# Shaping a helical minibinder against a polyketide cyclase family protein

The starting design is an 89-residue minibinder with three helices. It sits against a mostly helical face of its target, a polyketide cyclase/dehydrase/lipid transport protein from Streptomycetaceae.

Target: MTVVAFSLVSALTQSGVMEVLTDFSAGRPAAWPGIDADHFQVHGQGDGWAEVTEGTAAAWERARYDWEPGGDRVTITTLDSKLFGPGGGWVFQLTPQGERTLVEVQLTRTPGTLKQKLLASLLPVVGPSQLRKSFAGPLKSHP

Starting design: QSRIDKLKAAMRKHFSKAREKFFPRGGSNPREVFEEFDRERREVRAELEELKESFGPSDDEEDDMFDEVLEFIDDMFDEFEDAYRRDNR

Here is the predicted structure of the unmutated complex.
Amino acid sequence: MTVVAFSLVSALTQSGVMEVLTDFSAGRPAAWPGIDADHFQVHGQGDGWAEVTEGTAAAWERARYDWEPGGDRVTITTLDSKLFGPGGGWVFQLTPQGERTLVEVQLTRTPGTLKQKLLASLLPVVGPSQLRKSFAGPLKSHP
Amino acid sequence: QSRIDKLKAAMRKHFSKAREKFFPRGGSNPREVFEEFDRERREVRAELEELKESFGPSDDEEDDMFDEVLEFIDDMFDEFEDAYRRDNR
């Protein structure tokens, strides 16, 4: 099991961050550098949940999103991942800081094969820096 | 450097556990074992390079660290292959 954690501060309110995280419209790939339009498919969605495949040719995953409308957390269960296999997921925990929002991110992976384990071993070393850079635009975080 | 030493230790552990899979009891066909090794090495290297390219711009320290990890993985595959050849000569 591999765990990566980091945080960033968003210029958006808590509800603004929730809207960005849970917007599965056709505009989502344009908003997120980690999502290519040809690797984005919504399999289903409803109040407080969605199932999607999203990412790049190199790093897509199929994921189940769960949240409470008006809430402060998004939980993402990884159903499959090109690089790491099934298991693990993401948690985005939000805390208001005045007009801004602290976004705490935790990523968990459960690689099974030697290849997947070697790839996952890189995540704690390079993941926080690279993921923070990737999320800064969509979440309106400025260093 | 402590982070990269911990990463290398984790990778050695993964390779050590994988040895039992690549060297099954009862003597696998050596040609098939080496073919599986070569495929795994190529896949790991290709996917690591693809993963790096999926990240945004990196600084020189991050690039050096990635190169060191790639070299370490190649060294581990080499050690594993050499040990197999010695045990099956």
């Amino acid at each position: 099991m591999t765990v990566v954690a980091f945080s960033l501060v968003s210029a958006l309110t808590q509800s603004g961050v929730m809207e960005v995280l849970t917007d599965f419209s056709a505009g989502r790939p344009a908003a997120w550098p980690g999502i290519d339009a040809d690797h984005f498919q919504v399999h289903g969605q409803g109040d407080g949940w969605a199932e999607v495949t999203e990412g790049t040719a190199a790093a897509w995953e199929r994921a189940r999103y769960d949240w409470e409308p008006g809430g402060d957390r998004v939980t993402i269960t990884t159903l499959d991942s090109k690089l790491f296999g099934p298991g693990g997921g993401w948690v985005f925990q939000l805390t208001p800081q005045g007009e801004r929002t602290l976004v705490e991110v935790q990523l968990t992976r459960t690689p099974g094969t030697l290849k997947q384990k070697l790839l996952a071993s890189l995540l704690p070393v390079v993941g926080p820096s690279q993921l923070r850079k990737s999320f800064a635009g969509p979440l309106k975080s400025h260093p | 450097q402590s982070r990269i030493d911990k990463l290398k230790a984790a990778m050695r552990k993964h390779f050590s556990k994988a040895r039992e899979k690549f060297f099954p009891r009862g003597g696998s066909n050596p040609r098939e074992v080496f073919e599986e090794f070569d495929r795994e090495r190529r896949e790991v290297r290709a996917e690591l390079e693809e993963l790096k390219e999926s990240f945004g711009p990196s600084d020189d320290e991050e690039d050096d660290m990635f190169d060191e990890v790639l070299e370490f993985i190649d060294d581990m595959f080499d050690e594993f292959e050499d040990a197999y050849r010695r045990d099956n000569r």

The binder's first two helices cover a hydrophobic strip of the target that includes Leu114, Leu118, Leu122 and Val125. Glutamates on helix 2 pair with the target's Lys82 and Lys115, while the following loop and helix 3 reach its Gln130 and Lys133.

All structures and outcomes here are computed predictions, with no experimental check. Each step makes substitutions in the binder and is compared with the parent sequence, the best design up to that point.

## Helices 1 and 2 on the hydrophobic strip

Step 1. What happens with R3K and K6R on helix 1?

Result: Predicted binding is about the same, and the parent sequence stays. Binder Arg3 lies against target Val125 and hydrogen-bonds to its backbone, whereas the shorter lysine only grazes Pro124 and Val125. That bond appears dispensable. Position 6 has no lasting contact either way.

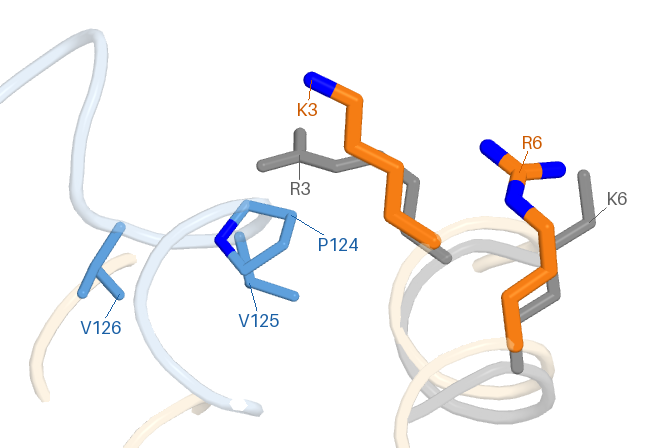
R3K and K6R near target Pro124, Val125 and Val126, with old side chains gray, new ones orange and target residues blue. Only one of the repeated predictions is pictured each time, with dashes for its possible hydrogen bonds; the text counts only contacts that most of the models share.

Step 2. How do E43Q and L48M fare on helix 2?

Result: The pair makes no real difference to predicted binding and is not kept. Neutral glutamine gives up binder Glu43's salt bridge with target Lys115. Methionine covers target Leu119 and Leu122 just as leucine does, suggesting that either hydrophobic side chain fits.

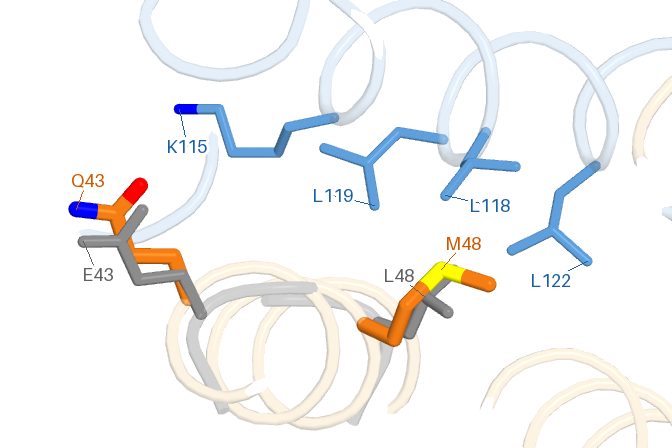
L48M and E43Q beside target Lys115, Leu118, Leu119 and Leu122.

Step 3. What do A10G and E40I do?

Result: This is a better predicted binder, and it becomes the parent sequence. Binder Glu40 touches target Lys115 and hydrogen-bonds to its backbone; isoleucine instead rests against both Leu114 and Lys115. Covering a leucine with a nonpolar side chain plausibly helps, though A10G, which removes a faint contact with target Ser121, may also contribute.

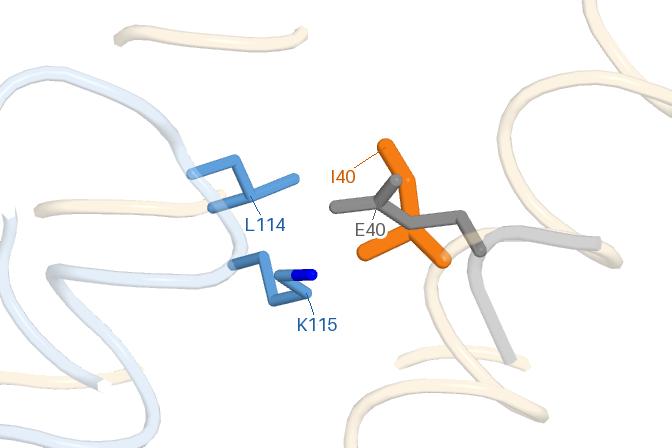
E40I beside target Leu114 and Lys115.

## Around Val125 and the flanking lysines

Step 4. What comes of combining R3K, E43A and L51A?

Result: A far poorer predicted binder emerges and is discarded. Lysine again loses arginine's backbone hydrogen bonding. Binder Ala43 still touches target Lys115 but cannot form a salt bridge, and Ala51 no longer reaches target Leu83. Earlier steps tolerate both Lys3 and an uncharged position 43, so suspicion falls on L51A or the combined losses.

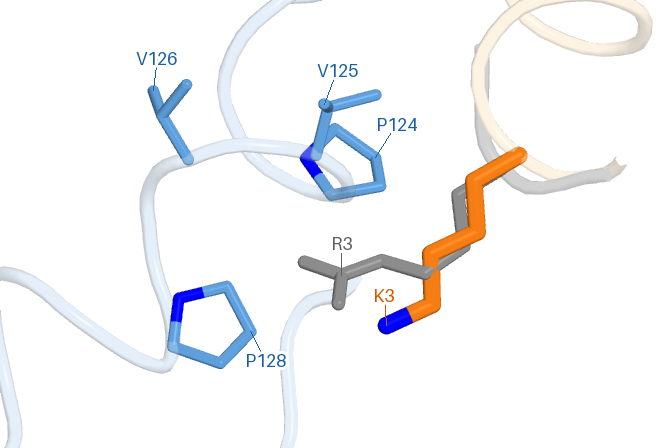
R3K near target Pro124, Val125, Val126 and Pro128.

Step 5. And R3K together with L7V?

Result: The variant is a better predicted binder, and both substitutions carry forward. Binder Lys3 makes only glancing contact. The smaller Val7 keeps target Ser121 and Val125 but exchanges Leu122 for Pro124. Farther away, the binder's loop regains contacts with target Val126, Gln130 and Lys133, so the whole binder may be seating more comfortably.

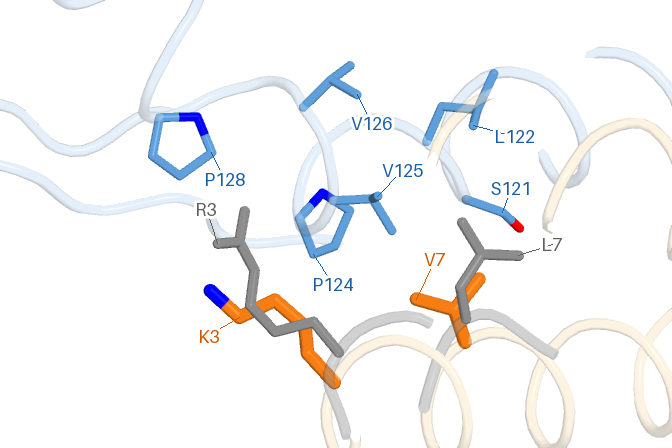
L7V and R3K beside target Ser121, Leu122, Pro124 and Val125.

Step 6. How does the design respond to K3L, E50A and E62I?

Result: It is a much poorer predicted binder, so the parent sequence stands. Binder Leu3 settles on target Val125, but Ala50 loses the salt bridge with Lys82. Ile62 merely brushes target Val126, where glutamate bonds to Ser129, Gln130 and Lys133. The binder's loop also loses its backbone hydrogen bonds. Stripping these polar links is the likely cost.

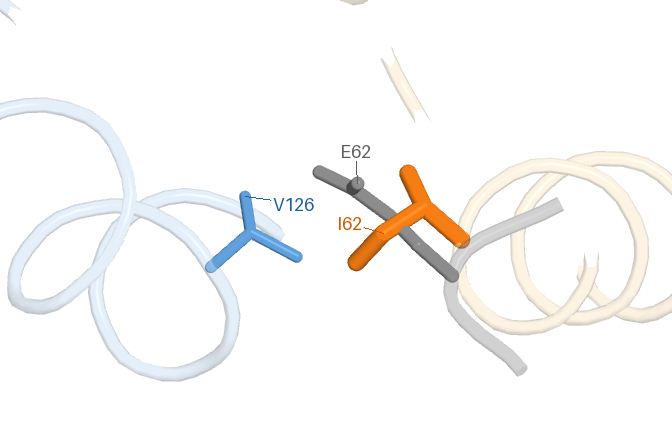
E62I near target Val126, with the old binder laid onto the new pose.

## The loop by Gln130 and the aromatic contacts

Step 7. What is the effect of F55L and F77R?

Result: Predicted binding holds about level, and neither is retained. Binder Leu55 keeps target Gln130 but lets go of Val126, and Arg77 abandons phenylalanine's contact with Leu118. Binder Ile4 and Phe22 find new contacts with the target, which may compensate.

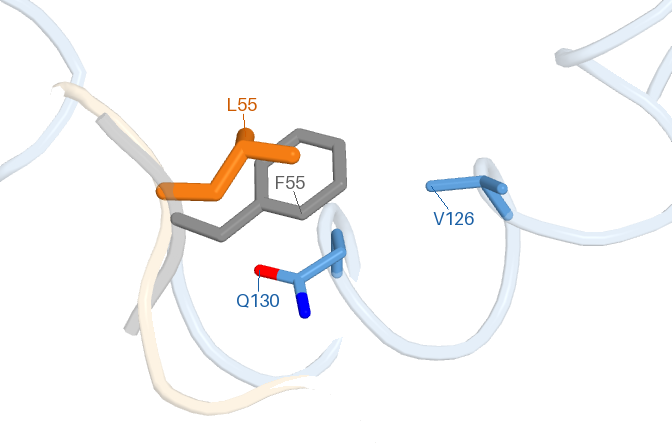
F55L beside target Val126 and Gln130.

Step 8. Where do F37H and G56N leave the design?

Result: They yield a poorer predicted binder and are dropped. Binder Phe37 leans on target Leu114, a contact the more polar histidine fails to hold. Asn56 preserves the backbone hydrogen bond to target Gln130. The lost hydrophobic contact is the visible explanation, although replacing glycine could also strain the loop.

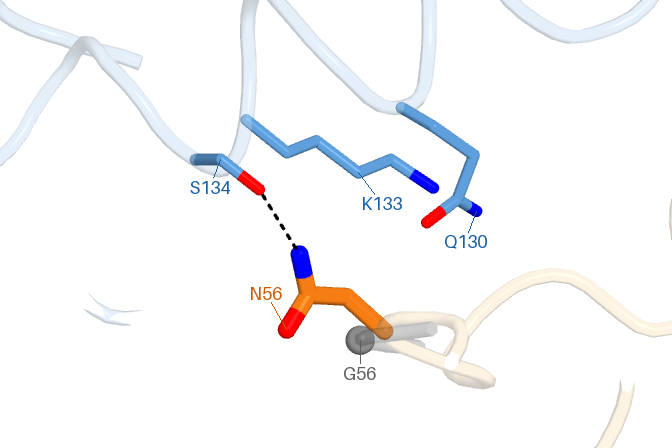
G56N near target Gln130, Lys133 and Ser134.

Step 9. What about K3L with D59Y?

Result: This too is a poorer predicted binder, and the parent sequence remains. Binder Leu3 meets target Pro124, while Tyr59 loses aspartate's slight contact with Lys133. The loop's backbone bonds to target Gln130 and Lys133 disappear, and Lys82 switches partners from binder Glu50 to Glu47. A displaced loop may be responsible; both Leu3 variants share that feature.

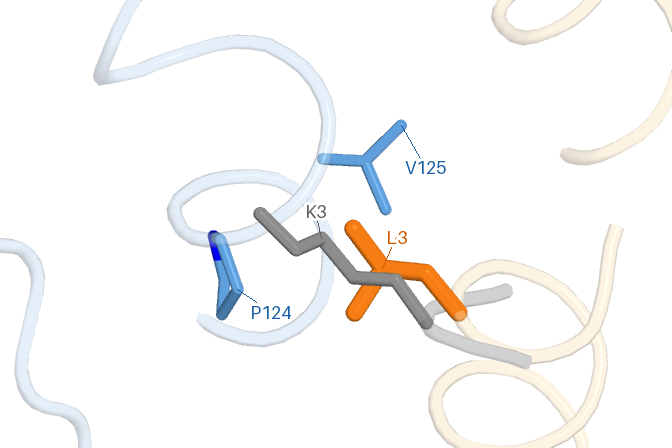
K3L beside target Pro124 and Val125.

## The rim and the outer surface

Step 10. What follows from N29P and E71A?

Result: Together they make a better predicted binder, which takes over as the parent sequence. Neither position holds a contact with the target, before or after. Binder Ile40 regains target Leu114, while Phe15 leaves Leu118. Proline may stiffen its loop and alanine favors helices, but the contacts do not explain the gain.

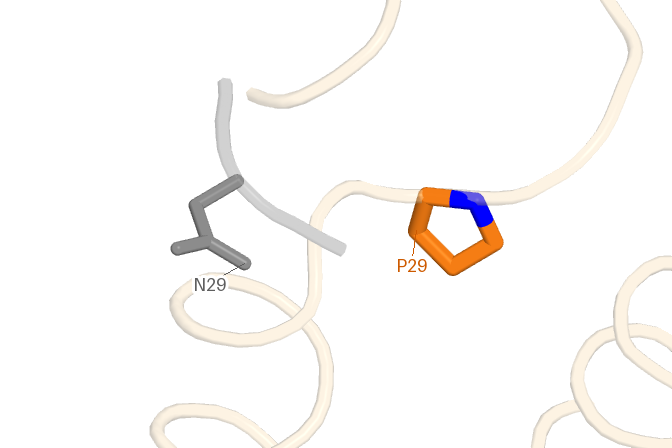
N29P, with the old binder laid onto the new pose and no target residue close enough to draw.

Step 11. How do Q1L, K6R and H14N play out?

Result: The design is a better predicted binder, and all three are kept. Binder positions 1 and 6 stay clear of the target, and Asn14 touches its Lys117 as histidine does. Binder Lys3 now hydrogen-bonds to the backbone of target Pro124, and Val7 picks up that proline too. Helix 1 may sit more snugly, though no single substitution can be credited.

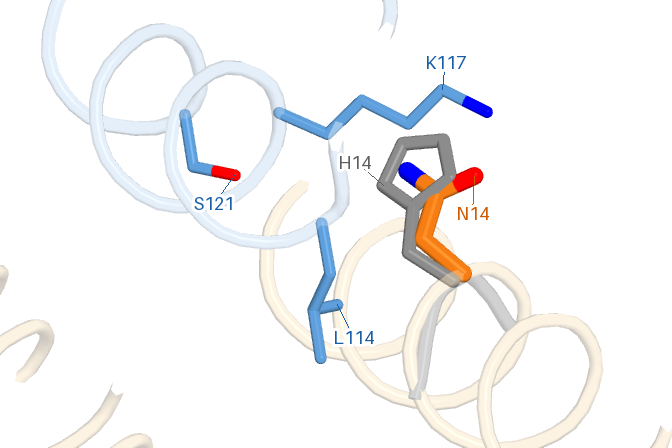
H14N near target Leu114, Lys117 and Ser121.

Step 12. What happens with S54Q and V69A?

Result: Predicted binding is essentially unchanged, and the parent sequence stays. Binder Ser54 only skims target Ala58, while the longer glutamine hydrogen-bonds to Thr56. Position 69 is a marginal contact as either residue. Binder Val7 and Met65 slip off target Pro124 and Val125, perhaps offsetting the new bond.

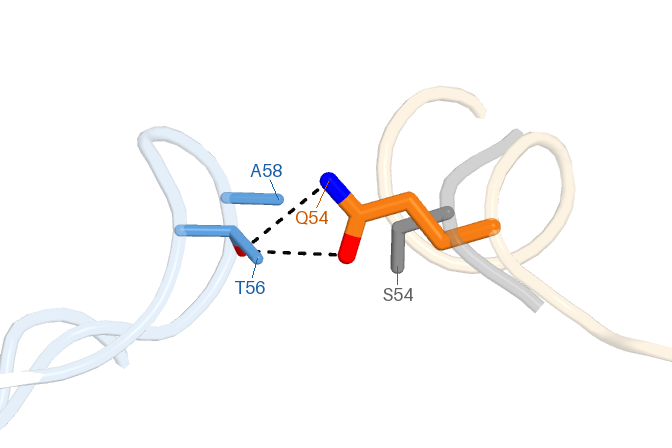
S54Q beside target Thr56 and Ala58.

Step 13. Do G26P and R89G shift anything?

Result: This is an equally good predicted binder, roughly, and it is set aside. Both binder positions lie in loops away from the target. Binder Lys3 loses its bond to target Pro124, again suggesting that hydrogen bonding there is optional.

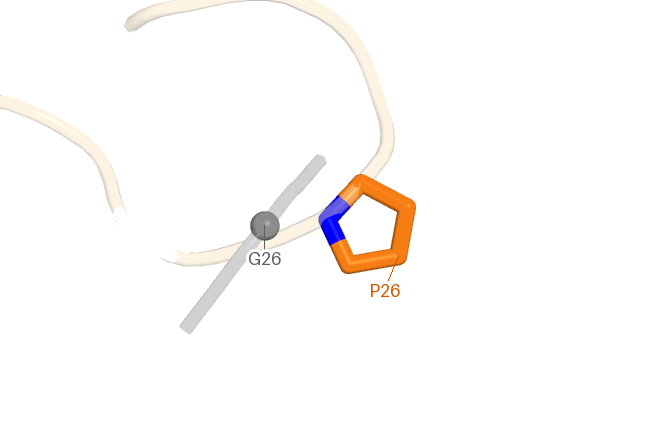
G26P, with no target residue close enough to draw.

## Helix 2 and its neighbors

Step 14. How do E47S and M65I fare?

Result: The outcome is a poorer predicted binder, which is not kept. Binder Glu47 both pairs with target Lys115 and lies against Leu83 and Leu119; short, neutral serine retains only Leu119. Binder Ile65 keeps target Val125 and adds Val126, making the lost glutamate the likelier cause.

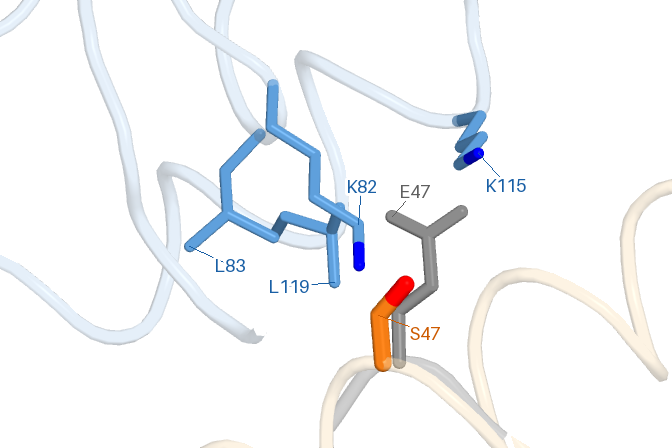
E47S among target Lys82, Leu83, Lys115 and Leu119.

Step 15. What does S54Q do alongside D64E?

Result: Predicted binding barely moves, so the parent sequence continues. Binder Gln54 again reaches target Thr56, this time without a hydrogen bond, and position 64 stays out of contact. Extending toward Thr56 seems to offer little.

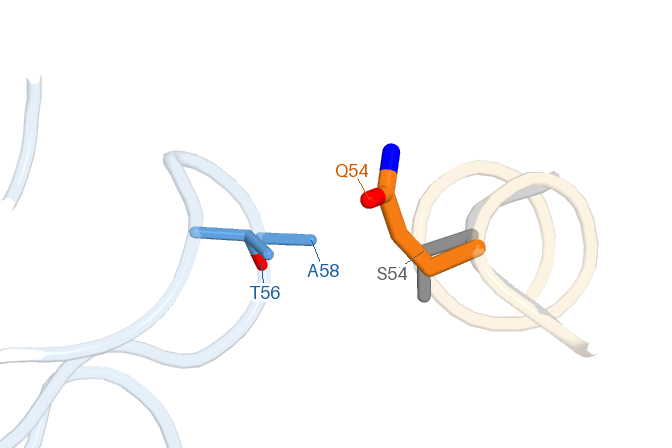
S54Q near target Thr56 and Ala58.

Step 16. What comes of V44L and F55Y?

Result: The variant is a far poorer predicted binder and is discarded. Binder Leu44 adds target Leu119 to valine's contacts with Lys115 and Leu118, but its bulk may crowd the interface. Tyr55 keeps target Gln130 and loses Val126. Leu55 loses Val126 too without a net penalty, so crowding at position 44 or tyrosine's hydroxyl seems more suspect.

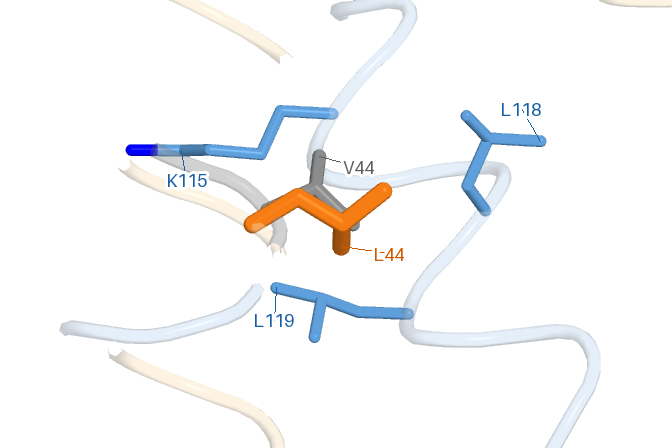
V44L beside target Lys115, Leu118 and Leu119.

## The whole interface

The best design comes from step 11 and carries Q1L, R3K, K6R, L7V, A10G, H14N, N29P, E40I and E71A. It is a far better predicted binder than the start, with a confidently modelled interface.

Final design: LSKIDRVKAGMRKNFSKAREKFFPRGGSPPREVFEEFDRIRREVRAELEELKESFGPSDDEEDDMFDEVLAFIDDMFDEFEDAYRRDNR

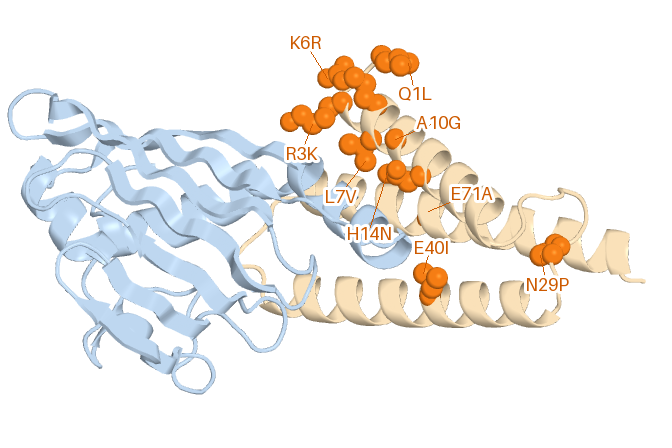
The final complex, with the target pale blue, the binder pale orange and side chains that differ from the start as orange spheres.

The predictions favor well-fitted nonpolar side chains along the target's strip: binder Phe37 and Ile40 over Leu114, Met11 and Val44 over Leu118, leucine or methionine at 48 over Leu119 and Leu122, and compact Val7 by Pro124 and Val125. Binder Leu51 covers target Leu83 alongside.

Around the strip, they favor binder glutamates facing target lysines: Glu47 with Lys115, Glu50 with Lys82 and Glu62 with Lys133. Binder Glu43 appears more negotiable. The backbone of binder Gly56 and Pro57 bonds to target Gln130 and Lys133, and that loop looks worth preserving.

Because substitutions come in groups, the cautions are inferences. The predictions favor keeping those three acidic partners, and avoiding a smaller residue at binder position 51, a polar one at 37, leucine at 3, or extra bulk at 44 and 55.